# A minibinder for a winged helix-turn-helix transcriptional regulator

The target is a winged helix-turn-helix transcriptional regulator, possibly a single domain of the full protein.

Target sequence: MISLIGFPLPNPSMIVDGYCNMRVVAVKELPVIRERGVCCELPRVNGDWAEIRAALLKALADPTRLTMVASLWKAAAPICICDFTAGLGLTQPTISHHMAKLKEAGVVQSEKRGIWVYYRLRDKLPTETRKLLSQLID

Starting binder sequence: SGDDDENEFLKQIILQQMENIDMKLWMLREQAMAGGDIEAIEREVDILFEQEDQLWEIYDALSD

Predicted structure:
Amino acid sequence: MISLIGFPLPNPSMIVDGYCNMRVVAVKELPVIRERGVCCELPRVNGDWAEIRAALLKALADPTRLTMVASLWKAAAPICICDFTAGLGLTQPTISHHMAKLKEAGVVQSEKRGIWVYYRLRDKLPTETRKLLSQLID
Amino acid sequence: SGDDDENEFLKQIILQQMENIDMKLWMLREQAMAGGDIEAIEREVDILFEQEDQLWEIYDALSD
């Protein structure tokens, strides 16, 4: 097995003490230092994997936004911006600002009904997003 | 830096304008409940939403 940069990689079945595979090695049998000249290839991850998840986490990393999402999750129905302003003691522009960040992250969607805006969880949330929200809220 | 202080000052001006927008929206909704011209009120509300969006875009840019 040869890496993209031409450096030979150890065969996974040949990995033992002091190489990349640190699976089950008794502490008393573990060498003090790693052998020089041998590095393991990092596990391959999708190029967008971290970007997508970090954006979602940033959008949820705010107590107000977490509360708004939890309210939508528990209601399982659209909530009017007026109910958010009354319930949270915040102005409409402040609620709209937080909701815009949640919309950009793909968590909520909005609907205008006359002079009012209603918010709900996005239809067909990605499975990983739904799992994260379930762990945070339930 | 002095740019950071100026940005914080400009952010506070924007927040004051957001309070004004909120007050206007509240008044328009009261007019709608009192039997005002719904189509005209909706147009005014849409203008305020657009102003709100534009001000938040500026506000967020000042955070960069």

All structures and binding outcomes here are in silico predictions, not measurements.

## The target surface from Lys112 to Val117

With Arg29→Lys, on the binder's first helix, predicted binding holds steady. Arg29 lies against the target's Ile115 and Trp116. Lysine keeps both contacts and adds a hydrogen bond to target Gln92, without a clear benefit. Both side chains are long and positively charged, which probably explains why they are interchangeable. The starting design remains the running best.

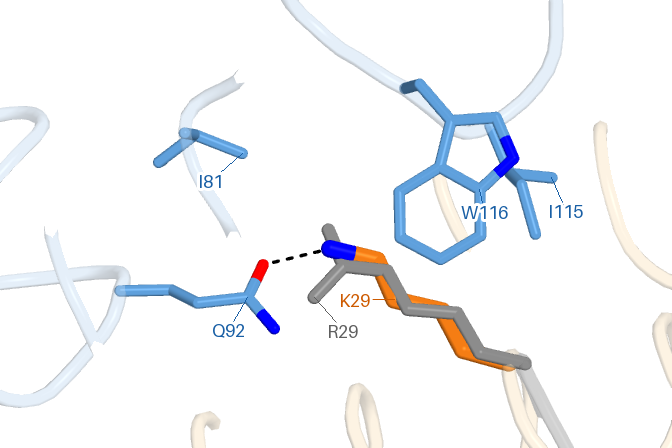
Arg29→Lys near target Gln92, Ile115 and Trp116, with the old side chain in gray, the new one in orange and target residues in blue. The close-ups each come from a single predicted structure, whose polar contacts are dashed; the description keeps to bonds found in a majority of the models.

In this model, Asp46→Thr, on the second helix, appears to leave the binder worse at binding the target. Aspartate forms a salt bridge with target Lys112, whereas threonine offers only a neutral hydrogen bond. The charge pairing seems to matter, and Asp46 stays.

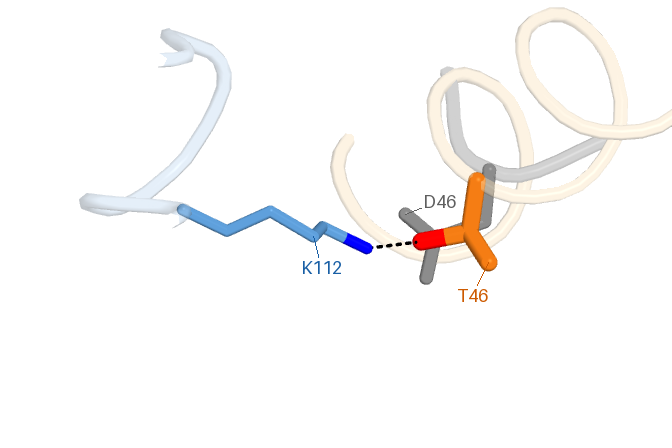
Asp46→Thr beside target Lys112.

The Glu42→Trp variant is predicted to lose much of its affinity for the target. Glu42, also on the second helix, rests against Gly114 and Ile115 in a target loop. With tryptophan there, the model cannot place the binder reliably. A rigid double ring may be too bulky so close to the loop, and the substitution is dropped.

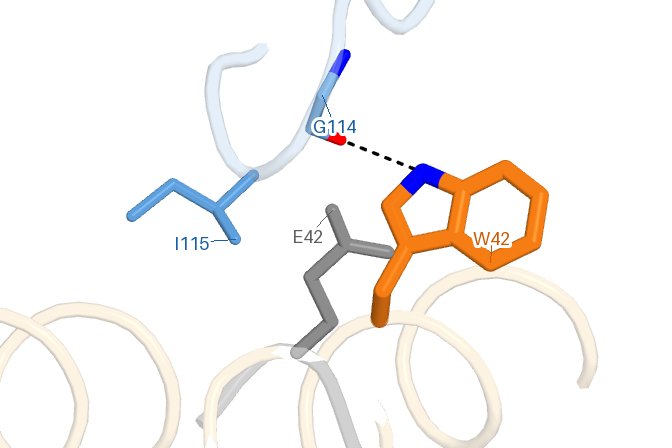
Glu42→Trp beside target Gly114 and Ile115.

With Phe49→Trp, further along that helix, modelled binding is about unchanged. Phenylalanine touches Val117 on a target strand. The larger tryptophan also reaches target Lys112 and Ile115, and binder Asp22 gains a hydrogen bond to target Gln92. There seems to be room for the ring, but extra contacts do not automatically make a better design. The running best keeps Phe49.

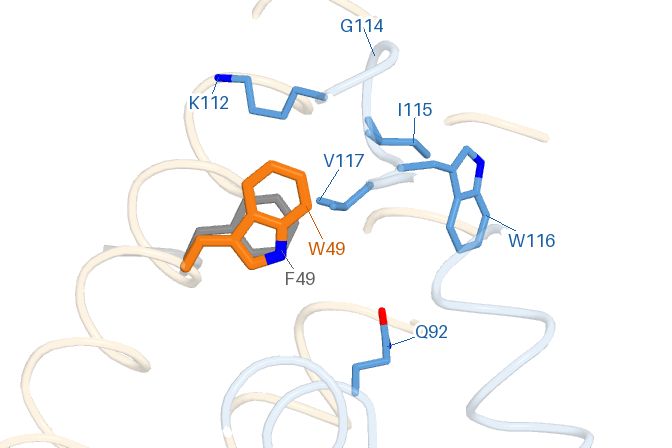
Phe49→Trp with target residues including Lys112, Ile115 and Val117.

## The target helix bearing Gln92 and Pro93

In this model, Asp22→Val appears to make the binder far worse at binding the target. Asp22, on the first helix, sits against target Thr91 and Pro93 and hydrogen-bonds to the backbone of Gln92, where a loop runs into a helix. Backbone NH groups at the start of a helix often lack partners, and a carboxylate suits them well. Valine's side chain cannot hydrogen-bond, which may be why no dependable bound arrangement emerges. Asp22 is retained.

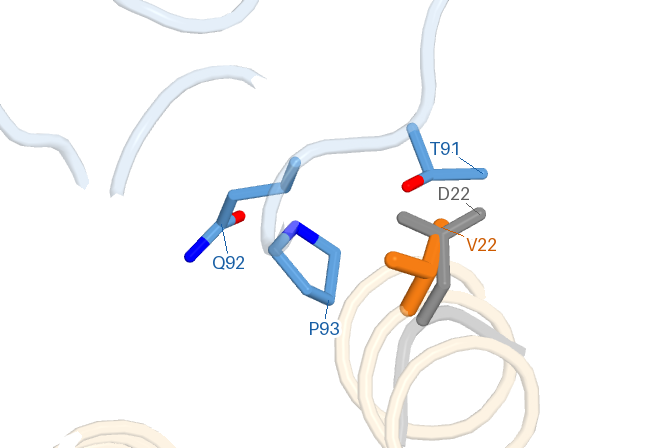
Asp22→Val laid onto the earlier design's pose, near target Thr91, Gln92 and Pro93.

The Glu52→Met variant is expected to gain affinity for the target. Glu52, on the second helix, touches target Pro93 and hydrogen-bonds to Ser96. Methionine gives up that bond but lies against both residues. Elsewhere, binder Trp26 gains contacts with target Gln92 and Trp116, and Asp22 adds a hydrogen bond to Gln92. A nonpolar side chain plausibly suits the proline ring better than a charge, which is costly to take out of water. This design becomes the running best.

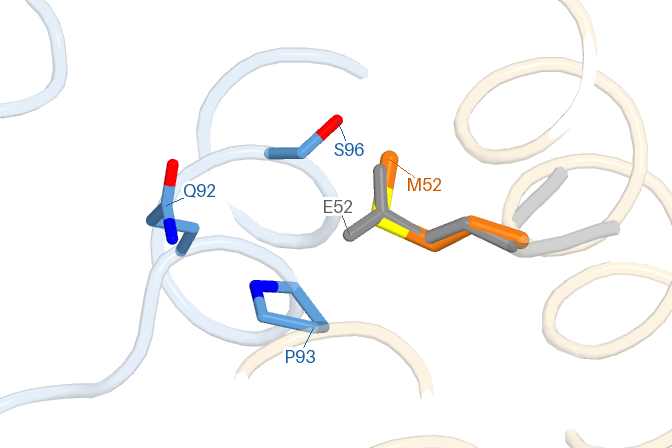
Glu52→Met near target Gln92, Pro93 and Ser96.

With Leu25→Ile, on the first helix, predicted binding weakens sharply. Leucine nestles against target Gln92, while the isoleucine variant has no trustworthy placement. The two are isomers, but isoleucine branches at the beta carbon, next to the backbone. The fit probably depends on shape as well as hydrophobicity, so Leu25 stays.

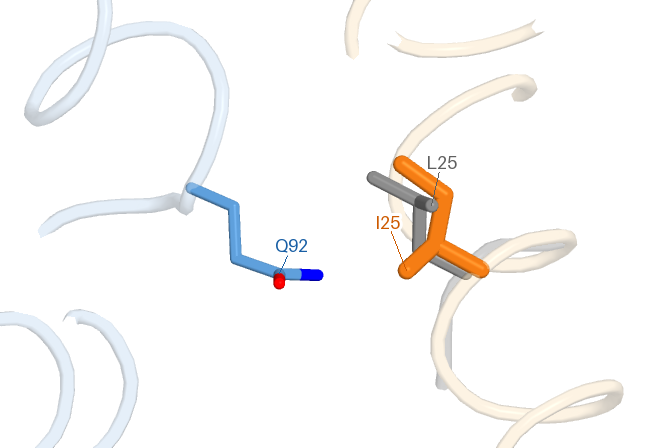
Leu25→Ile beside target Gln92.

In this model, Asp22→Asn appears to leave the binder much less able to bind the target. In the running best, Asp22 touches target Thr91 and Pro93 and makes two hydrogen bonds to Gln92, one to its backbone. Asparagine is nearly the same size and still polar, yet the docking becomes uncertain. That points to a need for the charged carboxylate itself, and the substitution is discarded.

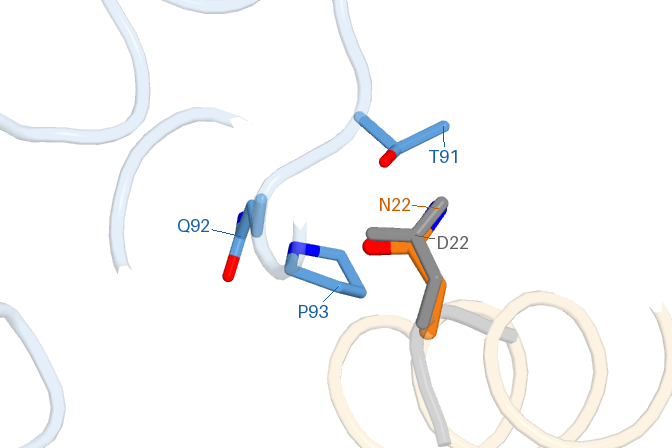
Asp22→Asn near target Thr91, Gln92 and Pro93.

The Met18→Ile variant is predicted to suffer a large loss of affinity. Both side chains touch target Pro93, so the local contact does not explain the result. The losses lie further along the first helix, where Asp22 gives up both hydrogen bonds to target Gln92 and Leu25 no longer touches it. The stiffer, branched isoleucine may shift the way this helix sits. Met18 is kept.

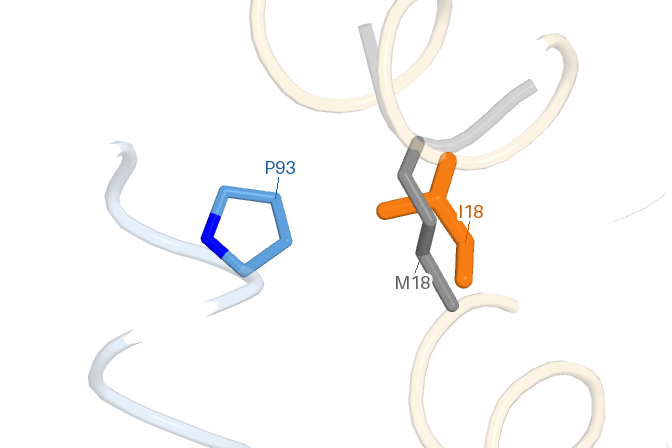
Met18→Ile beside target Pro93.

With Asp53→Glu/Trp56→Leu, both on the second helix, computed binding weakens greatly. Asp53 only grazes target Ser96, but Trp56 lies against Pro93 and His97 and hydrogen-bonds to the Pro93 backbone. Leucine has neither the broad ring nor its NH donor, and the model finds no convincing complex. Losing tryptophan is the likelier cause, although a paired change cannot establish that. Neither substitution is carried forward.

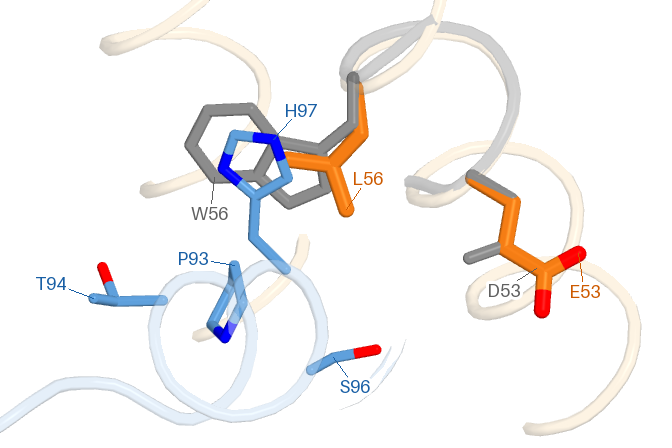
Asp53→Glu/Trp56→Leu laid onto the earlier design's pose, near target Pro93, Ser96 and His97.

## Target Gln92, Ile115 and their neighbours

In this model, Arg29→Gln appears to leave the binder better at binding the target. In the running best, which carries Met52, Arg29 hydrogen-bonds to target Gln92 and the Ile115 backbone while lying against Ile115 and Trp116. Glutamine preserves all of this with a shorter, neutral side chain.

The differences arise around it. Binder Trp26, Ala32 and Met33 gain contacts with target Thr85, Ile115 and Trp116, respectively. Meanwhile, Asp22 loses its additional hydrogen bond to target Gln92, and Glu42 leaves Ile115. The shorter reach may let the first helix settle closer. The design with Gln29 and Met52 is now the running best.

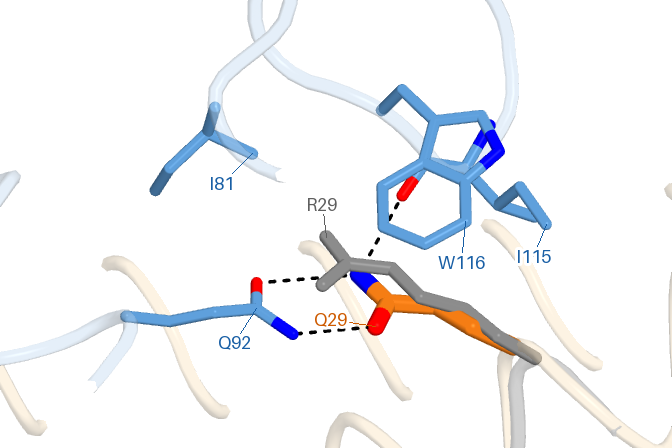
Arg29→Gln near target Gln92, Ile115 and Trp116.

The Asp22→Asn variant of this new running best is expected to lose a great deal of affinity. Aspartate still touches target Thr91 and Pro93 and bonds to the Gln92 backbone, and asparagine again leaves the binder's position unresolved. Seeing this in a second background strengthens the inference that the carboxylate matters. Asp22 remains.

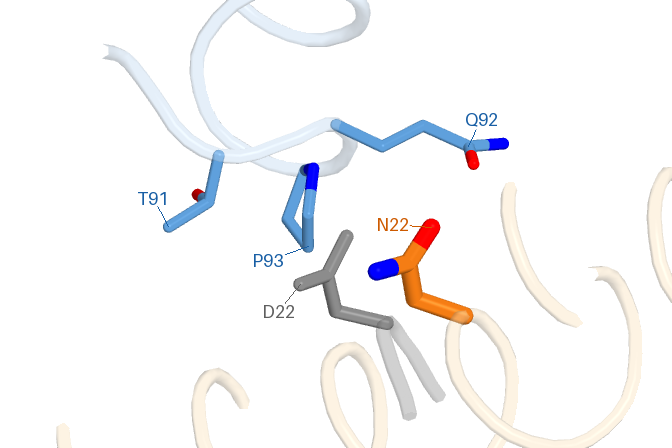
Asp22→Asn with target Thr91, Gln92 and Pro93.

With Met18→Arg/Trp26→Phe, both on the first helix, predicted binding falls steeply. Met18 touches target Pro93, and Trp26 now spans target Cys82, Thr85, Gln92 and Trp116. The variant yields no reliable complex. Arginine brings a charge to a nonpolar contact, and phenylalanine offers less surface than tryptophan, so either or both could be responsible. The pair is set aside.

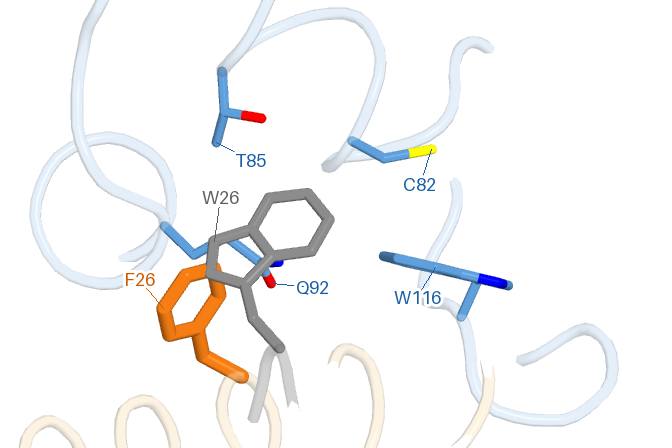
The Trp26→Phe substitution among target Cys82, Thr85, Gln92 and Trp116.

In this model, Asp22→Ile appears to make the binder far poorer at binding the target. Isoleucine cannot replace aspartate's hydrogen bond to the target's Gln92 backbone, and the model cannot tell with any certainty where the binder sits. As with valine, a nonpolar surface beside target Thr91 and Pro93 seems no substitute for the carboxylate. The running best is unchanged.

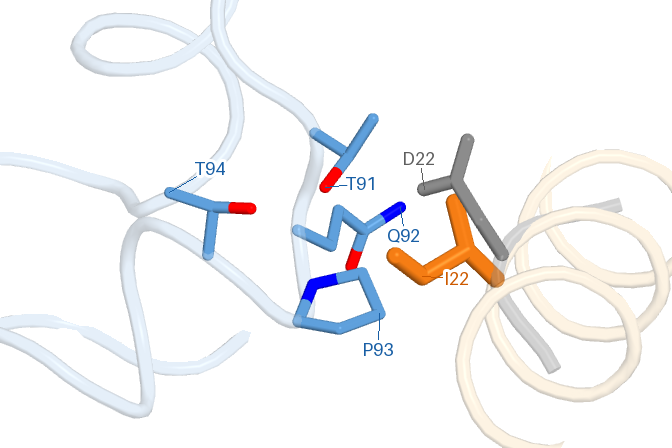
Asp22→Ile laid onto the earlier design's pose, near target Thr91, Gln92 and Pro93.

The Ile41→Val variant is predicted to roughly keep the affinity of the running best. Either residue at this second-helix position just brushes target Ile115. Removing one carbon at the edge of the interface probably changes little, and Ile41 stays.

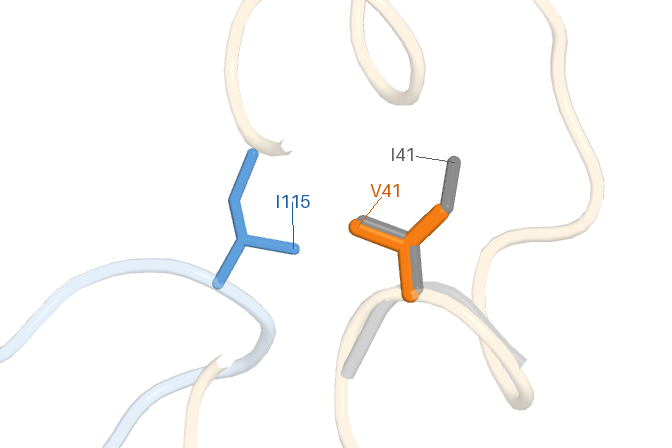
Ile41→Val near target Ile115.

With Gln29→Ile, modelled binding weakens severely. Isoleucine still touches target Ile115 and Trp116 but loses the hydrogen bonds to Gln92 and the Ile115 backbone. Binder Glu42 regains its contact with Ile115, while Trp26 parts from target Cys82, Thr85 and Gln92. Arginine, lysine and glutamine all have a flexible stem and a polar tip, a combination that may help seat this helix. Gln29 is retained.

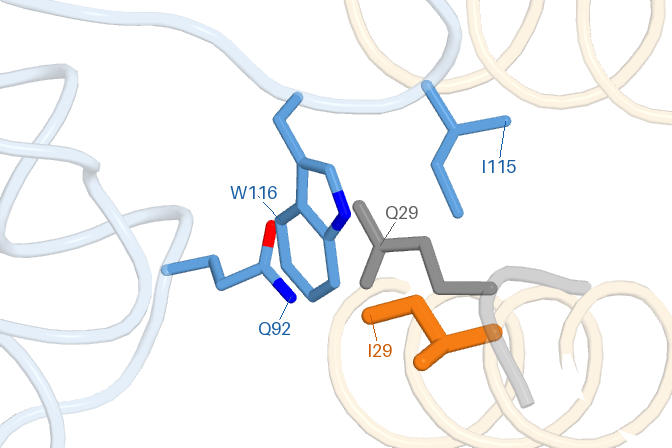
Gln29→Ile near target Gln92, Ile115 and Trp116.

## Between target Pro93 and Val117

In this model, Phe49→Trp/Met52→Val appears to improve the binder's hold on the target. Phe49 touches target Ile81 and Val117 in the running best, and tryptophan extends that patch to Gln92 and Ser96. Valine keeps methionine's contact with target Pro93 but not with Ser96.

The smaller residue at 52 may make room for the larger ring about one helical turn away. Trp49 alone made little difference earlier, but that was with Glu52 and Arg29, and Val52 is never tested alone. The credit therefore belongs to the pair, and both substitutions are carried forward.

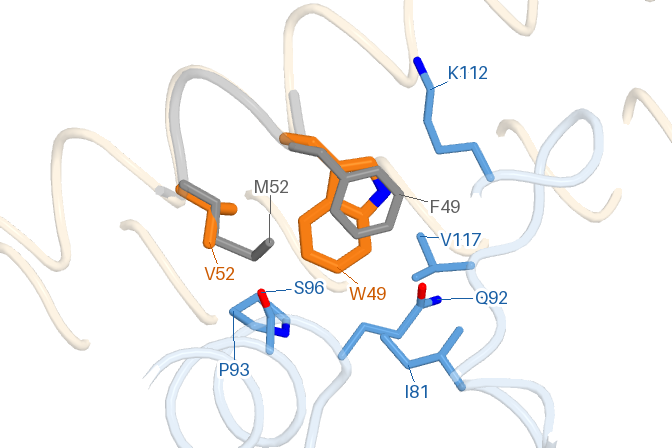
Phe49→Trp/Met52→Val with target Ile81, Gln92, Pro93, Ser96 and Val117.

## What the target wants from a binder

The best design overall carries Arg29→Gln/Phe49→Trp/Glu52→Val. It is predicted to bind far better than the starting design, and its interface is modelled with confidence.

Final binder sequence: SGDDDENEFLKQIILQQMENIDMKLWMLQEQAMAGGDIEAIEREVDILWEQVDQLWEIYDALSD

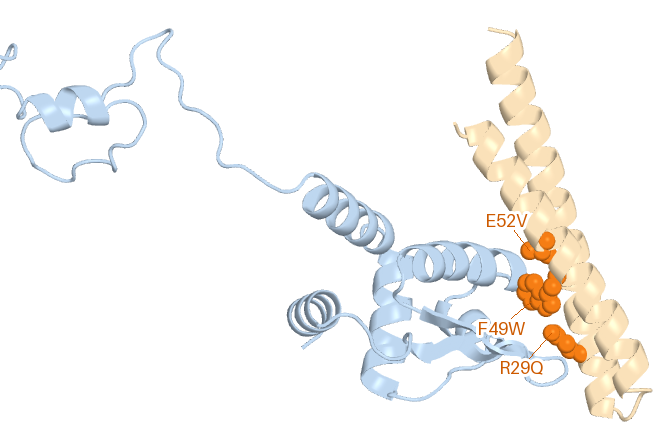
The whole final complex, with the target in pale blue, the binder in pale orange and the side chains that differ from the start as orange spheres.

On the binder's first helix, the predictions favor aspartate at 22, bonded to the target's Gln92 backbone and flanked by Met18 against Pro93 and Leu25 against Gln92. At 29 they favor glutamine, which links target Gln92 to the Ile115 backbone. Trp26 covers a broad patch from target Cys82 to Trp116, though its contribution is never isolated.

On the second helix, they favor a negative charge at 46 opposite target Lys112, and a large aromatic at 49 paired with a nonpolar residue at 52, best of all tryptophan with valine. Trp56 also looks worth keeping against target Pro93 and His97, though it is changed only as part of a pair. Binder Tyr59 and Asp60 meet His97 as well, but remain untested.

The predictions argue against replacing Asp22, even with asparagine, against neutralizing Asp46 and against a bulky ring at 42. They also disfavor isoleucine at 18, 25 and 29, where side-chain shape and, at 29, hydrogen bonding seem to count for more than hydrophobicity alone.